# Reshaping a nanobody against a lectin-like receptor

The target was killer cell lectin-like receptor subfamily F member 1 from Rhinatrema bivittatum, possibly a single domain of it.

Target sequence: MNWLQHKGKCYYFSNNTKRSWSGSREDCAERDSQLLVIQDQEEKDFINSQTQRGHHWIGLRIPSPASSWTWVDGSPLNRKLFSMSSSTAGDQCMAVYMHSFDPDSCSNVYNWICQKEAGNM

Starting nanobody: QVQLVESGGGLVRTGGSLRLSCAASGSTSGIGFMKWYRQAPGLQREWIATISRDGTTFYASSVEGRFTGSRENEETVYLYLNNLEPEDTAVYYCEVRLPRGDRYYWGQGTQVTVSS

A model of the two together, with the target as the first chain:
Amino acid sequence: MNWLQHKGKCYYFSNNTKRSWSGSREDCAERDSQLLVIQDQEEKDFINSQTQRGHHWIGLRIPSPASSWTWVDGSPLNRKLFSMSSSTAGDQCMAVYMHSFDPDSCSNVYNWICQKEAGNM
Amino acid sequence: QVQLVESGGGLVRTGGSLRLSCAASGSTSGIGFMKWYRQAPGLQREWIATISRDGTTFYASSVEGRFTGSRENEETVYLYLNNLEPEDTAVYYCEVRLPRGDRYYWGQGTQVTVSS
């Protein structure tokens, strides 16, 4: 188990296999969890410090043309935490690597990050 | 396999502007996003912007509203630096990842110096 507890949440960082974004989402579901949703600046900084080995999928995507970046829990992107240009391209997913947030094709394979509440470890 | 060359740096006054370029050459098939970083003397490398293959751009909060990234084609991106401040003084680097082989490539950088 590669679960880390930080400030009331538990995070699973994959390390042996790489999956597409949807495959990563399925893996998180099998672990009674979801792909990472970043809620505040402190969490953003923590995740940045934990992703120095390579790109990791997180729970952020544009699911279809004319959609906006949306977290897997349905919440909209917090513009105080993230800057972006306008985009109309569909089928983009977000990966994080060290201190960068890199939109990419959802079919590319990366490691990933799952989350759940600490009481569910 | 892939070479990256950054250019366009130089000396400018506070409030000035520059356009940086990054060109990839060699075995460039499969390049997705292209990224900009900078490193000031004595500081850690700082991510600035990522430009996806379709031109979608994400920025670090430190440069929001002042820097604009754009993509000319699969191998070339620009970074427009506006309203430059002395704190923007750094070597600016371009980086890419090729999914095939999980390899990262970066150039030697281009110096930007902002004087008061």

The site centered on target strand segments F82–S85 and S100–S105, along with H55, Y97 and neighboring loops. Numbering runs sequentially along each chain and follows no antibody scheme. All structures and binding outcomes here were computed, not measured. Each round applied swaps to the parent, the best design up to that point.

## Around target D102 and S85

Round 1 flagged K35S as probably far looser than the parent. In CDR1, K35 had formed a salt bridge with target D102 and a hydrogen bond with target S100. The variant could not be placed reliably, plausibly because serine is too short and lacks the charge to pair with that aspartate.

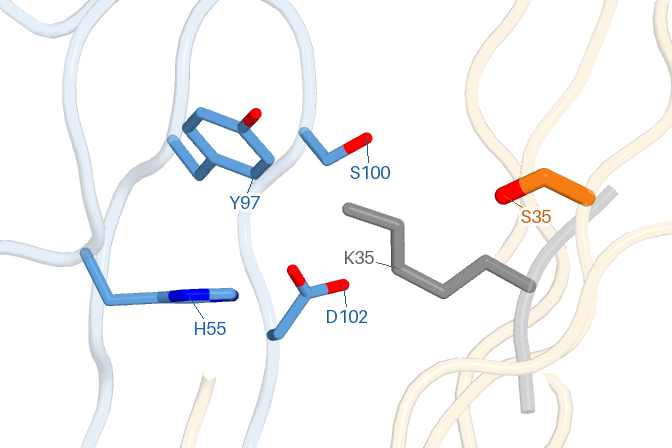
K35S beside target H55, Y97, S100 and D102, with the old side chain gray, the new one orange and target residues blue. Dashes in these pictures mark polar contacts in a single prediction; the text counts only contacts that most of the models share.

In round 2, the predicted effect of T50Q+R97Y on binding was strongly detrimental. T50 in CDR2 had hydrogen-bonded to target D102, while R97 in CDR3 had bonded to target Y110, close to the like charge of target K18. No dependable complex emerged, and neither swap could be blamed alone.

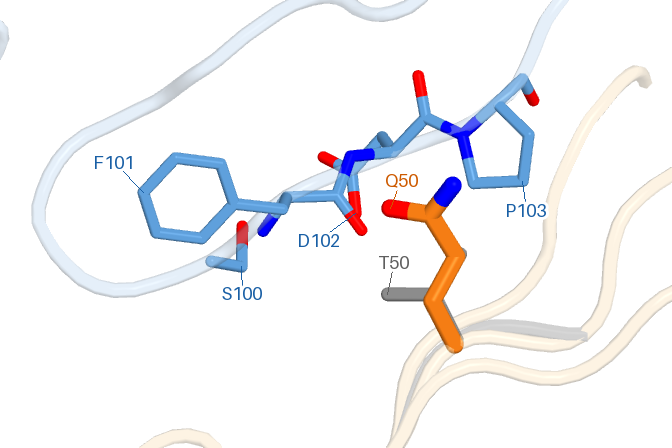
T50Q laid onto the parent's pose, with target S100, F101, D102 and P103.

The round 3 entry, T57N, was a large predicted regression. This CDR2 residue had held target S85 through backbone hydrogen bonds, which asparagine could in principle keep. The contacts therefore did not explain why the variant's placement became uncertain.

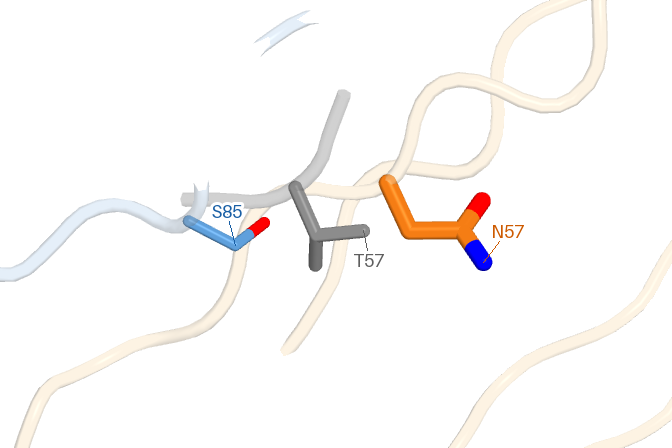
T57N beside target S85.

The computed binding call for T50N in round 4 was a heavy loss. Threonine had bonded to target D102 while resting against it and target P103. Asparagine is also polar, yet gave no trustworthy pose, suggesting that threonine's compact, branched shape mattered.

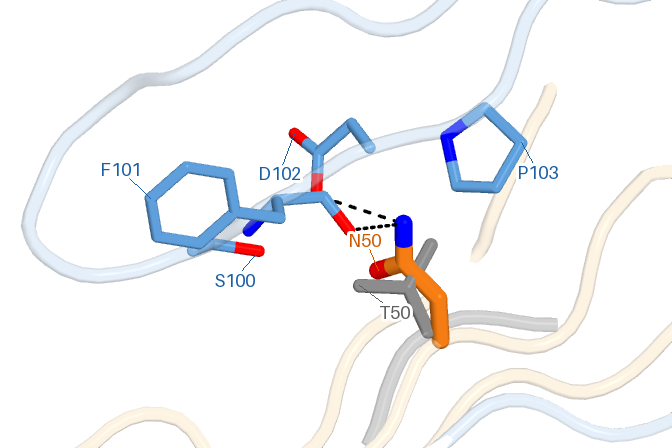
T50N with target S100, F101, D102 and P103.

## The CDR3 loop

The short version for R100D in round 5: likely much worse binding. Binder R100 had no persistent contact with the target, and the variant had no reliable placement. Reversing the charge may have altered the loop or its electrostatics, but direct contacts offered no explanation.

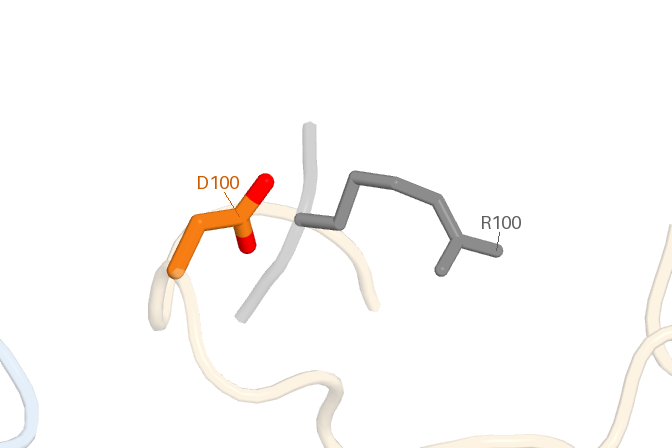
R100D laid onto the parent's pose, with no target residue near enough to draw.

## CDR2 and its neighbors across the target strands

Round 6 assessed F58R; the predicted verdict was beneficial. In CDR2, F58 had lain against target W69, M84 and M94. In a shifted pose, arginine instead formed a salt bridge with target D102, bonded to the backbone of target F101 and touched target P103. Binder T50 moved its hydrogen bond from target D102 to S100, and framework Y37 reached target M98. This new polar network may have outweighed the lost hydrophobic packing. F58R was carried forward.

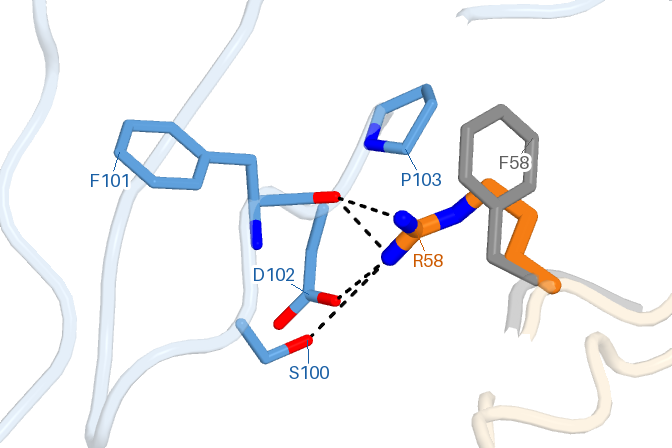
F58R, with the old binder laid onto the new pose, near target S100, F101, D102 and P103.

Round 7 flagged D54L as probably looser than the parent. In CDR2, D54 had only grazed target T88, and leucine found no steady partner. Binder K35 also lost its bond to target S100. In this pose, the hydrophobic side chain apparently had nothing to settle against.

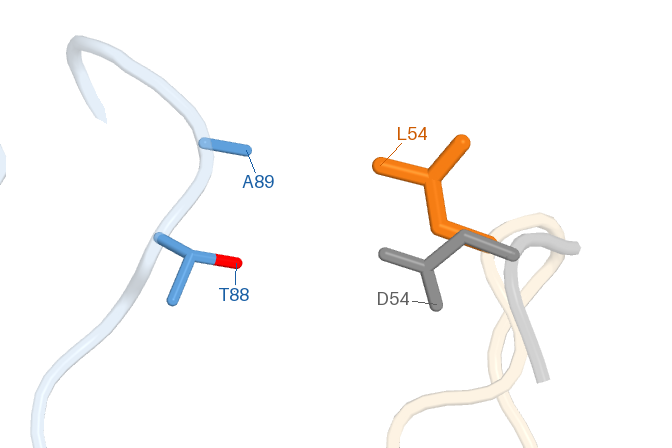
D54L near target T88 and A89.

In round 8, the modelled effect of G32R+R58V was favorable. Where glycine had made no lasting contact, R32 in CDR1 formed a salt bridge with target D104 and leaned on target N108. V58 gave up arginine's polar bonds and nestled against target F82, M84 and P103, a nonpolar patch suited to valine. The pose shifted again, restoring the bond from binder T50 to target D102. Neither swap was isolated, and both entered the parent.

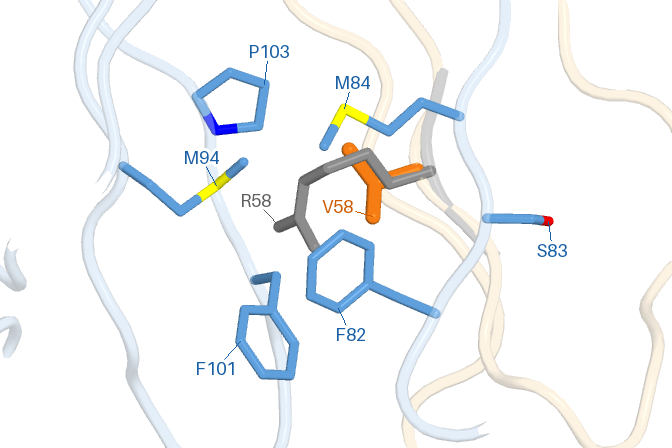
R58V, with the old binder laid onto the new pose, near target F82, M84, M94 and P103.

The round 9 entry, T50V+D54G+G55H, was a steep predicted regression. V50 still touched target D102 but had no hydroxyl to bond with it. G54 lost aspartate's bond to the backbone of target A89, and H55, like the glycine it replaced, merely brushed target S85. The missing hydrogen bonds were a plausible cause, though their shares could not be separated.

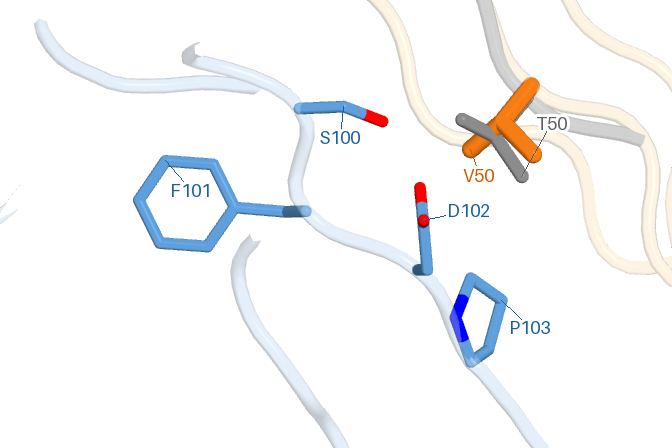
T50V with target S100, F101, D102 and P103.

The short version for T57E in round 10: likely no change. Glutamate kept the backbone bonds to target S85 and added packing there, while binder T50, D54 and T56 lost contacts with target P103, A89 and S87, respectively. These changes may have cancelled out, and the parent stayed.

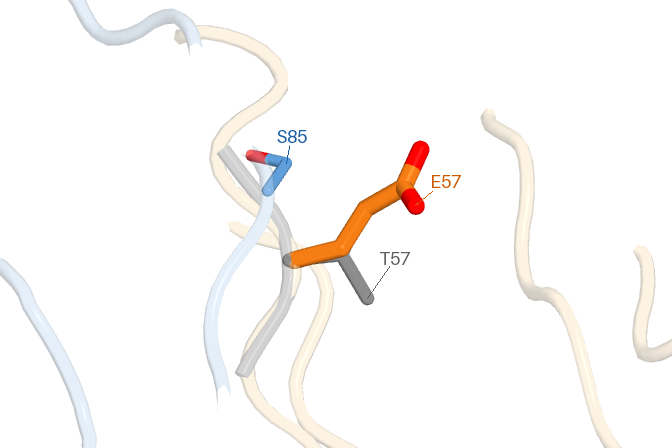
T57E beside target S85.

Round 11 assessed D54L on the current parent; the computed verdict was beneficial. Leucine surrendered the backbone bond to target A89 but packed against target A89, Q92, D104 and S105. The same swap had hurt in round 7, so the intervening pose shift had probably brought this surface within reach. L54 was kept.

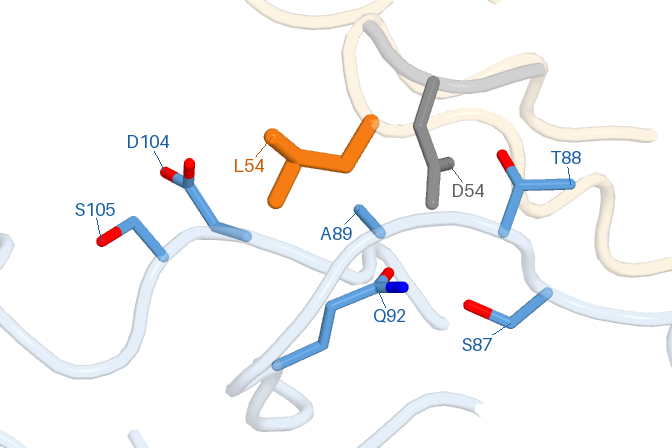
D54L among target A89, Q92, D104 and S105.

## The flank at target H55 and Y97

Round 12 flagged S52K+R97Y+Y104F as probably much looser than the parent. S52 in CDR2 had sat lightly against target Q92 and P103. In CDR3, R97 had rested on target H55, while Y104 had hydrogen-bonded to that histidine and packed against target Y97. The variant gave no credible complex. Crowding or the missing hydroxyl at binder position 104 could have contributed, and R97Y was again untested alone.

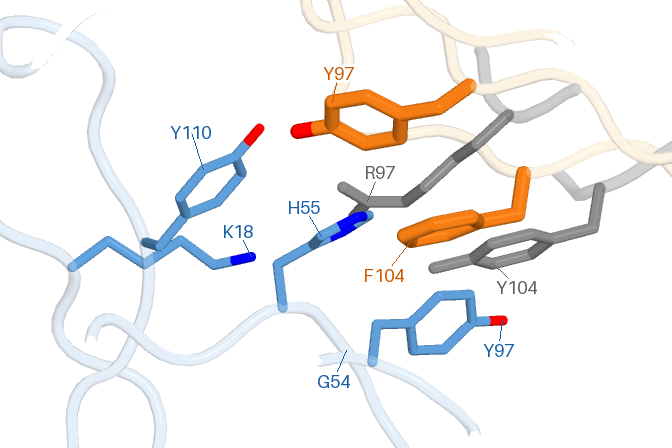
Y104F and R97Y near target K18, H55, Y97 and Y110.

In round 13, the predicted effect of T57I+E95Y+R97V was favorable. I57 preserved the backbone bonds to target S85. In CDR3, E95 had scarcely reached target Y97, whereas Y95 hydrogen-bonded to it and packed against both it and target M98. V97 kept the contact with target H55 while removing a positive charge near target K18. Binder S61 also gained a backbone bond to target L81. Better packing and less repulsion were both plausible contributors, and all three swaps went forward.

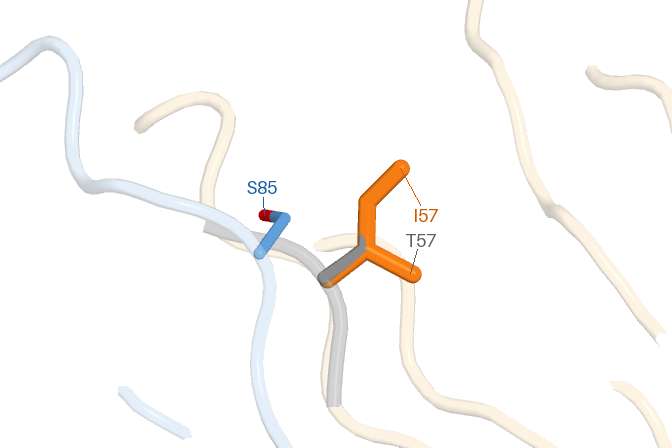
T57I beside target S85.

## CDR1 and CDR2 around target P103 and D104

The round 14 entry, F33I, was a large modelled regression. The CDR1 ring had spanned target H55, D102, P103 and D104, but isoleucine reached only the aspartates. Contacts elsewhere rearranged, with binder T50 losing its bond to the backbone of target F101. A broad, flat ring seemed to fit this surface better than a branched chain.

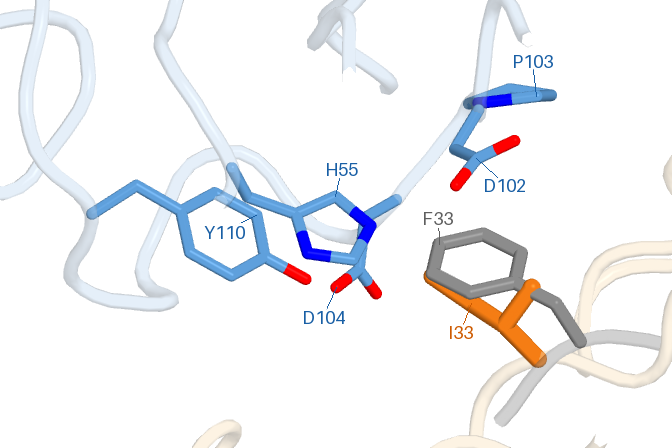
F33I with target H55, D102, P103, D104 and Y110.

The predicted binding call for S52Q+G55K in round 15 was a substantial loss. Neither longer side chain gained anything: Q52 touched target P103 as serine had, and K55 only skimmed target S85. Meanwhile, binder R32, K35 and L54 lost packing against target D104, D102 and Q92, respectively. Extra bulk in CDR2 may have unsettled the surrounding fit.

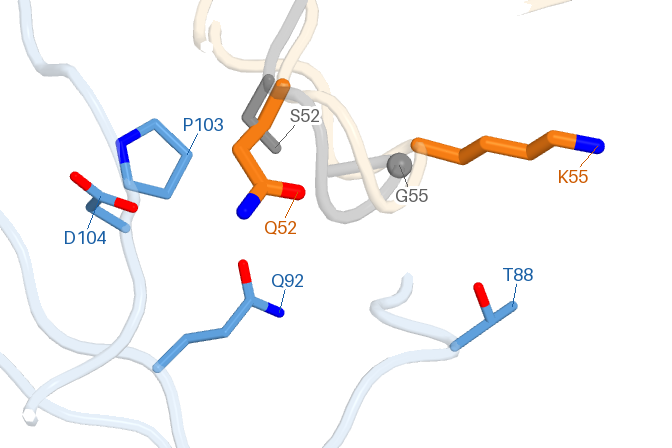
S52Q and G55K near target T88, Q92, P103 and D104.

The short version for R32M+G55R+Y95R in round 16: likely worse binding. M32 rested on target Y110 but lost arginine's hydrogen bond to it and the contact with target D104. R55 hardly met target S85, and R95 kept target M98 but let go of target Y97. A new salt bridge from binder R53 to target D104 apparently did not compensate, and the parent stayed.

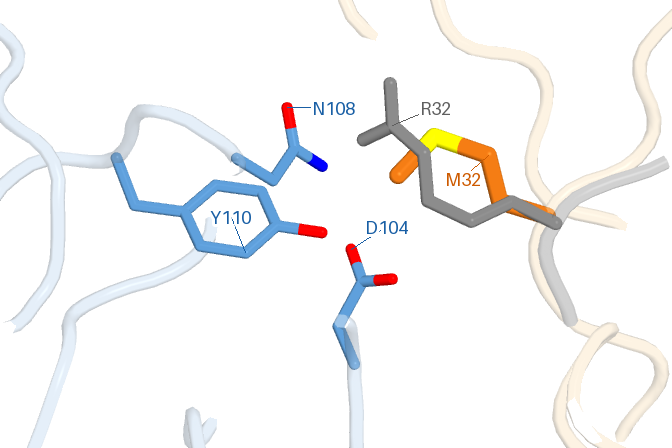
R32M near target D104, N108 and Y110.

## The whole interface

The best design came from round 13 and carried G32R+D54L+T57I+F58V+E95Y+R97V relative to the start. It was predicted to bind far better than the starting nanobody, with a confidently modelled interface.

Final sequence: QVQLVESGGGLVRTGGSLRLSCAASGSTSGIRFMKWYRQAPGLQREWIATISRLGTIVYASSVEGRFTGSRENEETVYLYLNNLEPEDTAVYYCYVVLPRGDRYYWGQGTQVTVSS

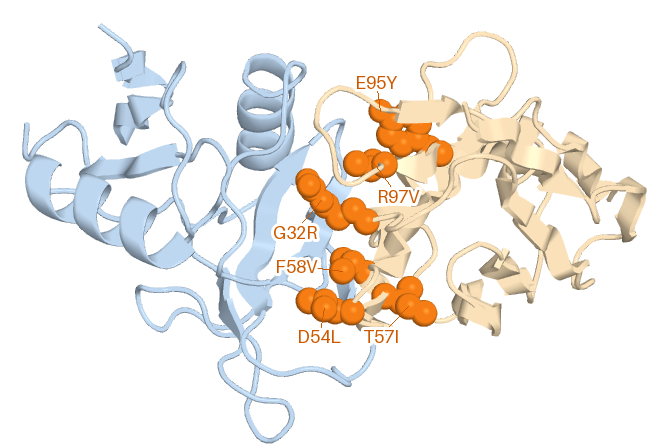
The final complex, with the target pale blue, the binder pale orange and side chains that differ from the start as orange spheres.

The predictions favored a core of binder K35, T50 and F33 around target D102: a positive charge, a small branched hydrogen-bond donor and an aromatic ring. Binder position 57 held target S85 through its backbone and accommodated threonine, glutamate or isoleucine, though not asparagine.

Around that core, the models favored leucine at binder position 54 once the pose gave it a surface to cover. They also favored, only as parts of combined swaps, binder R32 near target D104 and Y110, V58 on target F82 and M84, Y95 against target Y97 and M98, and an uncharged V97 beside target H55.

The predictions argued against shortening binder K35, replacing T50 or F33, enlarging positions 52 and 55 together, or reversing the charge of R100.